The target is a Holliday junction resolvase from Acetobacteraceae, possibly a single domain of it.

Target sequence: MLLALDLSTHTGWAAAEPSDVPRAGVWHLRGDGIGAYGTALQDCLDDLHKLCRFTRVVMEAPLPPGAQTHAATARIQLGLAAAVEMWAYQLSIPCQEASASTVRKAVIGNGRAKKDDVMAWVRRKGWSAIDDNAGDALALWEYARHRGPMQMRSAA

Starting minibinder sequence: QYTQLEYRLLGVLQFLADDLAKKGKKDGVKYLEKKYKNAKIKSKEEFEKDFKELVSDYEKILKEN

This is the structural model for those sequences.
């Protein structure tokens, strides 16, 4: 099963076989510091992996250094990305990434599409998302399901 | 409002309930939500118990017509 992640303390996830209708939701990560957030994220990954056996994980690429406006947010995003990469590595699951602009350009036709545009796109697909975190994960899932491992950047 | 263990179980509940809803098991969705949505979980042992029970209940609902 293909898993797509939009990493934050409210991590959006989307999952399905590439030919199926995707399921999506949000994991609320709690704790004090990135060690707690990363552990919580890995626990959530393990829970779903027991149920559906992921064979490929894709995540939204963190913003480049200097592109993020707040240092604490950048640290959390990089730390969560590392937690996913470590989890996938230990399980021999391919882990790949794409930027939000690349995904939105391919899926919506506009690399500068805003969150409202992503949510409108989700509704046009006939899918549902609880919020924009789940919506972004669905867009990434849609992007990745049409592309093989050699067509996306490896996060590992 | 929710602890991390309770949020973990809610994530699993959402995943399984969404699958049941897509398969037309509406009474099963209501049953799972009533039983697990507000479960109080104080330890990893309680989480593992509730996780196993939730999965077992989900599997039983799938087998029913």
């Amino acid at each position: 099963m293909l898993l797509a992640l939009d990493l934050s303390t409210h991590t959006g996830w989307a999952a399905a076989e590439p030919s199926d209708v995707p399921r999506a939701g949000v994991w609320h990560l709690r704790g004090d510091g990135i060690g707690a957030y990363g552990t919580a994220l890995q626990d959530c990954l393990d829970d779903l992996h027991k149920l559906c056996r992921f064979t490929r994980v894709v995540m939204e690429a963190p913003l480049p250094p200097g592109a993020q406006t707040h240092a604490a947010t950048a640290r959390i995003q990089l730390g969560l990305a590392a937690a996913v990469e470590m989890w996938a590595y230990q399980l021999s699951i391919p882990c790949q990434e794409a930027s939000a602009s690349t995904v939105r350009k391919a899926v919506i036709g506009n690399g500068r599409a805003k969150k409202d545009d992503v949510m409108a796109w989700v509704r046009r697909k006939g899918w549902s998302a609880i919020d924009d975190n789940a919506g972004d994960a669905l867009a990434l899932w849609e992007y990745a399901r049409h592309r093989g491992p050699m067509q996306m950047r490896s996060a590992a | 409002q929710y602890t991390q263990l309770e949020y973990r179980l809610l994530g699993v509940l959402q995943f399984l309930a969404d699958d049941l809803a897509k398969k037309g098991k509406k009474d099963g969705v209501k049953y799972l939500e009533k039983k697990y949505k507000n479960a109080k979980i104080k330890s990893k042992e309680e989480f593992e118990k509730d996780f196993k029970e939730l999965v077992s209940d989900y599997e039983k609902i799938l087998k029913e017509n």

All structures here are computed, and every effect on binding is a prediction drawn from the modelled interface rather than a measurement.

The first variant, Q4A/V12L/D18Y, alters the binder's first helix. Gln4 hydrogen-bonds to the backbone of target Arg30 and contacts Ala40, Val12 rests against target Asp47, and Asp18 lies along target Arg23. The combination is expected to reduce affinity and is dropped. Leu12 keeps its partner and Tyr18 adds a hydrogen bond to the backbone of target Pro22, but Ala4 only grazes Arg30. Losing the glutamine's hydrogen bond may outweigh the additions, though no change is isolated.

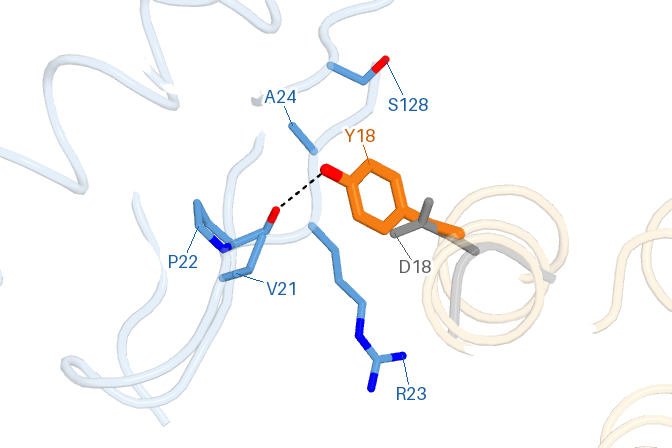
D18Y near target Pro22, Arg23 and Ser128, with the old side chain in gray, the new one in orange and target residues in blue. Here and below, any dashes link polar atoms that lie close in one sampled model; a bond that most other predictions lack is treated as absent in the text.

Q14L/F15M changes Gln14, which skims target Ala24 to Val26, and Phe15, which sits among target Trp13, Arg23, Leu48, Leu51 and Cys52. The variant ranks far lower than the starting design. It cannot be placed reliably on the target, so its contacts are unknown. A flexible methionine may fill this largely hydrophobic pocket less well than a ring, but Leu14 could also contribute.

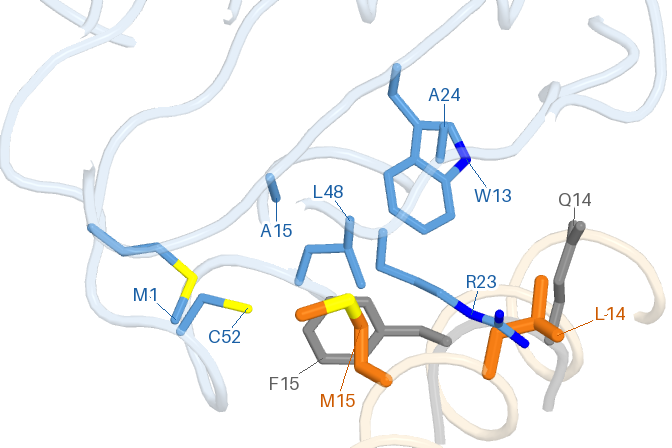
F15M and Q14L with target Trp13, Arg23, Ala24, Leu48 and Cys52.

Y7L replaces a first-helix tyrosine lying against target His28 and Arg30. The change is predicted to be tolerated, without a gain, and is not kept. Leucine reaches the same two residues, suggesting that nonpolar bulk suffices here.

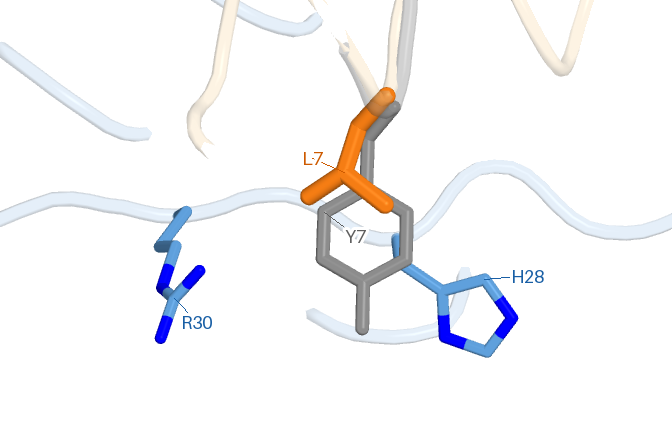
Y7L beside target His28 and Arg30.

F15Y adds a hydroxyl to the binder ring lodged between target Trp13, Arg23, Leu48, Leu51 and Cys52. The modelled interface improves greatly, making this the best design so far. Tyr15 retains all these neighbors, while binder Asp18 gains a hydrogen bond to the backbone of target Ala24 and binder Lys22 shifts its packing from target Arg23 to Val21. The helix may settle more favorably, although the contacts reveal no direct role for the hydroxyl.

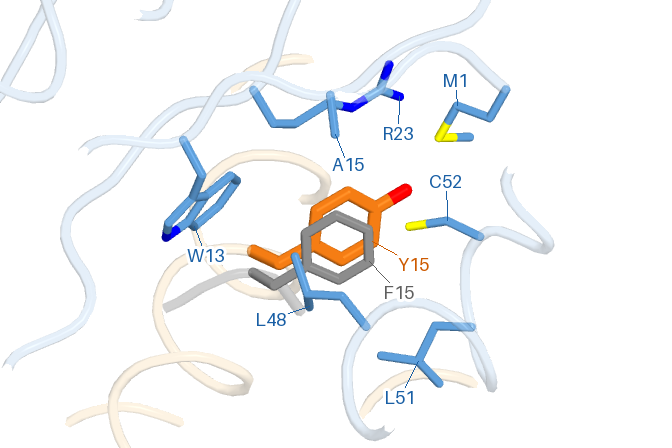
F15Y among target Trp13, Arg23, Leu48, Leu51 and Cys52.

Y15R puts a long, charged side chain in place of that ring in the same pocket. A large loss is predicted, and Tyr15 stays. Arginine still meets target Trp13, Arg23 and Leu48 but loses Leu51 and Cys52, and the bond from binder Asp18 to Ala24 disappears. A positive charge probably fits poorly among nonpolar residues and next to another arginine.

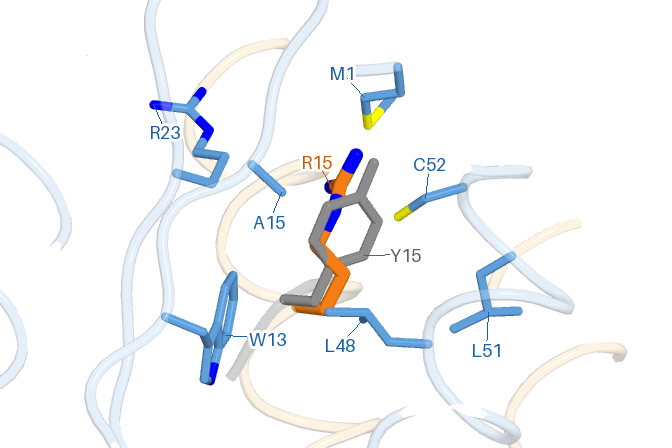
Y15R among target Trp13, Arg23, Leu48, Leu51 and Cys52.

D18Q/F51Y involves Asp18, which contacts target Arg23 and the Ala24 backbone, and Phe51 in the binder's third helix, which leans on target Lys50 and Leu51. The pair is expected to enhance affinity, and both changes are carried forward. Gln18 preserves the aspartate's contacts. Tyr51 gives up Leu51 but hydrogen-bonds to the backbone of target Asp47, and binder Gln14 now touches target Trp13. The new hydrogen bond is a plausible cause, though the changes are not separated.

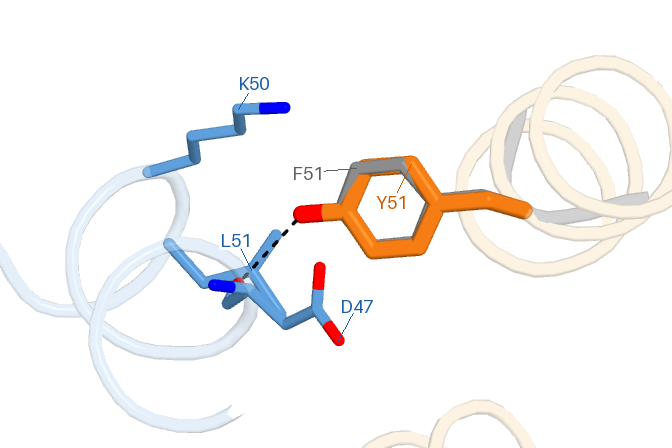
F51Y next to target Asp47, Lys50 and Leu51.

R8E reverses the charge of a first-helix residue that forms salt bridges with target Asp43 and Asp47. It ranks lower than the best design so far and is discarded. Glu8 remains close to both aspartates, so attraction presumably turns into repulsion.

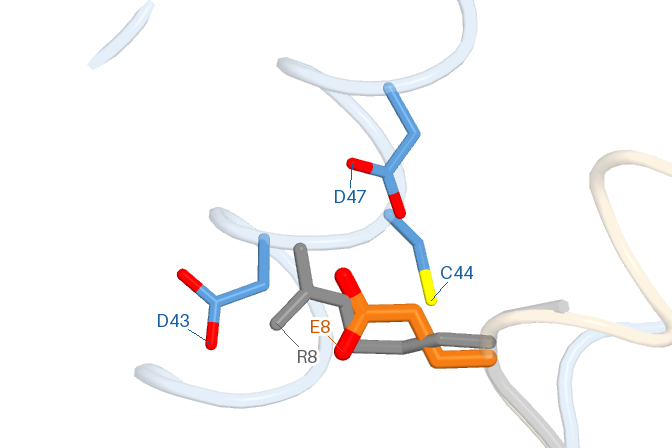
R8E facing target Asp43, Cys44 and Asp47.

Y2R lies in the binder's N-terminal loop, where Tyr2 hydrogen-bonds to target Arg30 through its backbone. Predicted affinity is essentially unchanged, and Tyr2 remains for now. Arg2 makes the same bond, as expected of a contact that needs no particular side chain.

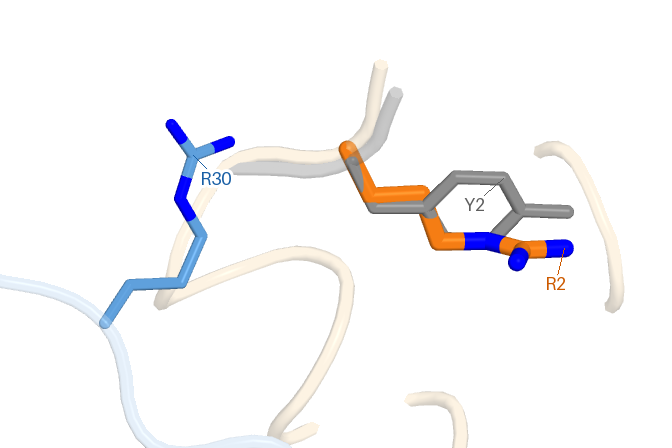
Y2R beside target Arg30.

F47N/Y51F alters two third-helix residues: Phe47 covers target Asp47, and Tyr51 bonds to that residue's backbone while touching Lys50. The modelled interface deteriorates sharply, and neither change is retained. Asn47 hydrogen-bonds to Asp47 and Phe51 regains target Leu51, but the tyrosine's bond is gone, as are first-helix hydrogen bonds to target Arg30 and Val26. The small polar residue may be a poor substitute for a ring, compounding the loss of the hydroxyl.

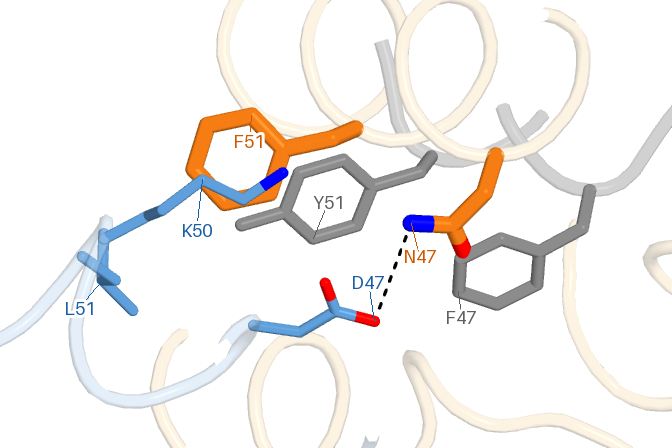
Y51F and F47N with target Asp47, Lys50 and Leu51.

In G11W/L16R, the first-helix residues replaced are Gly11, lightly touching target Trp13, Trp27 and Leu48, and Leu16, resting on target Leu51. This variant is predicted to be severely damaging and is set aside. No dependable binding arrangement emerges. Tryptophan may not fit where glycine lets the helix approach closely, and arginine brings charge to a hydrophobic contact; either could be responsible.

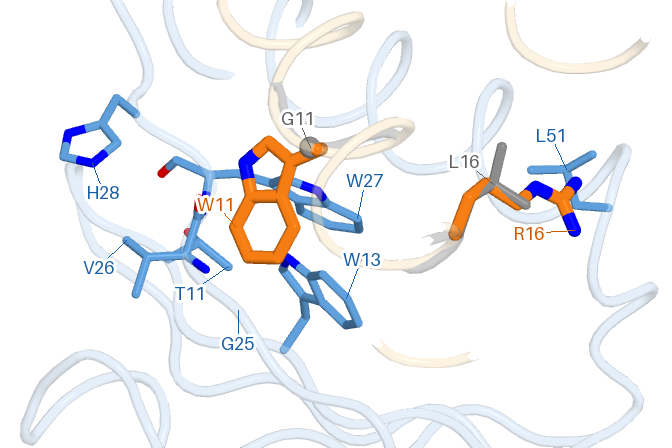
G11W and L16R laid onto the earlier design's pose, near target Trp13, Trp27 and Leu51.

Y2R/L10I/K22I combines changes at Tyr2, with its backbone bond to target Arg30, at Leu10, which has no lasting target contact, and at Lys22, which pairs with target Asp20 but also lies near the positive Arg23. A gain is predicted, and all three enter the best design so far. Arg2 keeps the bond, Ile10 stays off the interface, and Ile22 nestles against target Val21 and Arg23. Since Y2R alone is neutral, nonpolar packing at position 22 is the likeliest explanation, though it is not isolated and binder Lys23 now brings its own positive charge near Arg23.

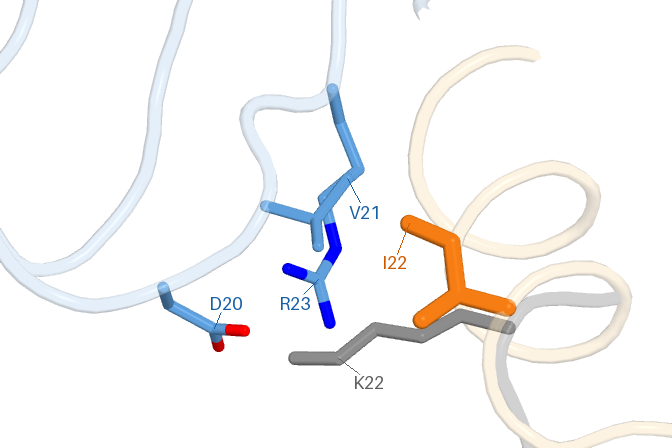
K22I with target Asp20, Val21 and Arg23.

Q14D shortens a binder side chain that now contacts target Trp13 and hydrogen-bonds to the Val26 backbone. The variant ranks about level with the best design so far, which keeps Gln14. Asp14 loses the bond and only brushes Trp13, so these contacts seem to contribute little.

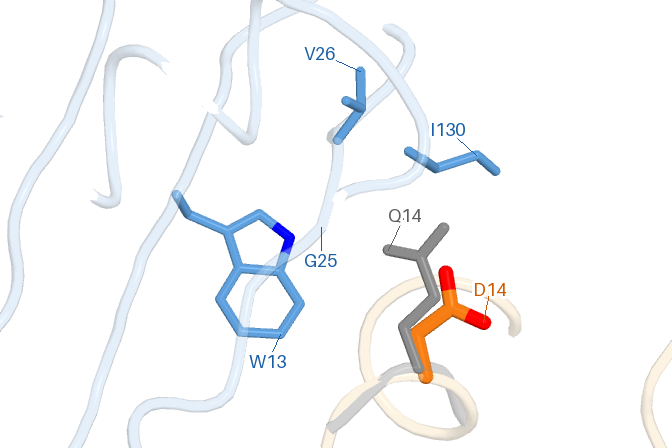
Q14D near target Trp13, Gly25 and Val26.

F47R/V55F replaces binder Phe47, over target Asp47, and binder Val55, against target Leu51. It is expected to reduce affinity substantially and is not adopted. Despite its opposite charge, Arg47 hardly reaches Asp47, while Phe55 still meets Leu51. Binder Arg8 loses its salt bridge to Asp47, and Gln4 loses its bond to target Arg30 and its contact with Ala40. Either change might disturb how the two helices sit on the target.

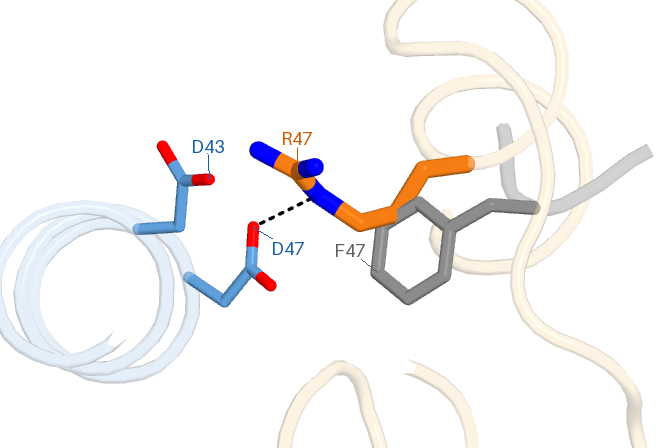
F47R near target Asp43 and Asp47.

R2L returns to the loop residue whose backbone bonds to target Arg30. The change is predicted to be neutral, so Arg2 stays. Leu2 preserves the bond, again suggesting that the side chain matters little, and an added hydrogen bond from binder Gln1 to Arg30 brings no evident benefit.

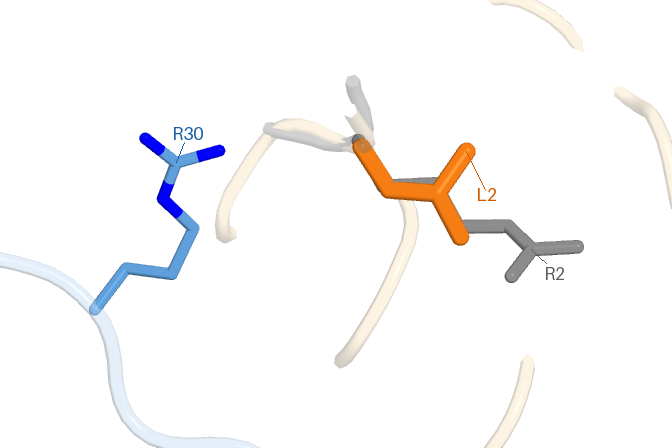
R2L beside target Arg30.

Q18G/K63A trims Gln18, which contacts target Arg23 and the Ala24 backbone, and Lys63, a third-helix residue away from the interface. Both changes together are predicted to be tolerated, with no advantage, and are not carried forward. Gly18 loses the hydrogen bond and most contact with Arg23, while Ala63 remains uninvolved. New packing of binder Asp19 against Arg23 and of Gln14 against target Gly25 may compensate, or the side chain at 18 may simply be dispensable.

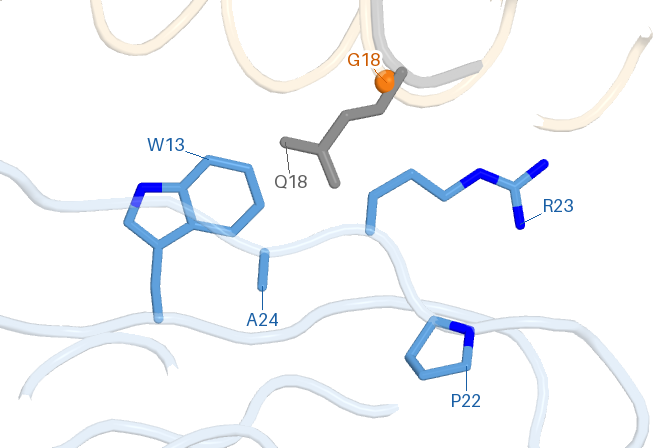
Q18G near target Trp13, Pro22, Arg23 and Ala24.

R8W substitutes a bulky aromatic residue for the binder arginine that bridges target Asp43 and Asp47. A large predicted loss follows, and Arg8 is retained. The complex is too uncertain for contacts to be assigned. Tryptophan cannot form the salt bridges, and because it fares worse than glutamate, its size probably adds to the problem.

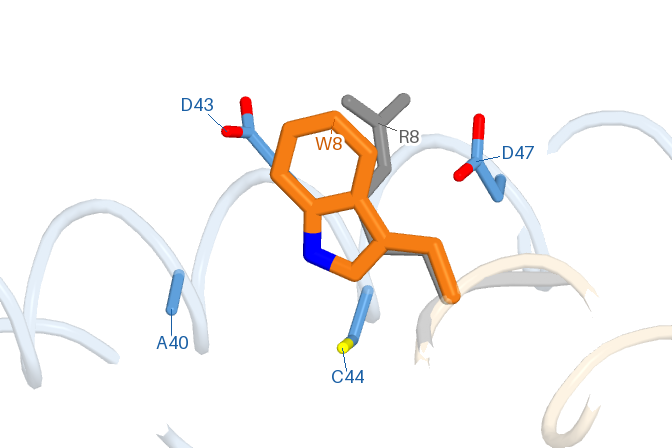
R8W with target Ala40, Asp43, Cys44 and Asp47.

R2K/D19Y/F47L changes binder Arg2, backbone-bonded to target Arg30, Asp19, salt-bridged to target Arg23, and Phe47, lying over target Asp47. The variant ranks far lower and is rejected. Lys2 retains only a faint contact, Tyr19 touches Arg23 without pairing charges, and Leu47 no longer stays against the target. Binder Tyr51 also loses its bond to Asp47, and Val55 leaves target Leu51. A loosened third helix and the missing salt bridge could both contribute.

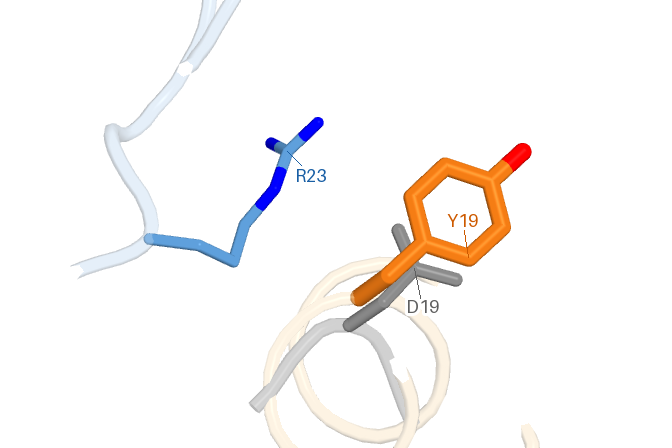
D19Y beside target Arg23.

The best design overall is the one reached with Y2R/L10I/K22I, which also carries F15Y and D18Q/F51Y. It ranks far higher than the start, and its interface is predicted with confidence.

Final sequence: QRTQLEYRLIGVLQYLAQDLAIKGKKDGVKYLEKKYKNAKIKSKEEFEKDYKELVSDYEKILKEN

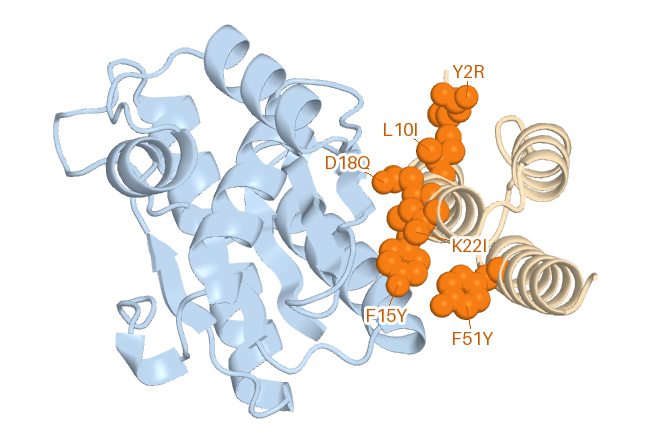
The final complex, with the target in pale blue, the binder in pale orange and side chains differing from the start as orange spheres.

For this target, the predictions favor an aromatic residue at binder position 15, with tyrosine well ahead of phenylalanine, in the pocket around target Trp13, Arg23, Leu48 and Cys52. They also favor arginine at position 8, facing target Asp43 and Asp47. Evidence from combined changes supports Tyr51 bonding to the Asp47 backbone, nonpolar Ile22 against target Val21 and Arg23, and Phe47, whose every replacement occurs in a variant with a large predicted loss. More tentatively, it supports keeping Gln4 near target Arg30, Asp19 paired with target Arg23, a small residue at 11, and Leu16 and Val55 against target Leu51. Binder positions 2, 7, 14 and 18 appear more permissive. The clearest things to avoid are arginine at 15 and acidic or bulky aromatic side chains at 8.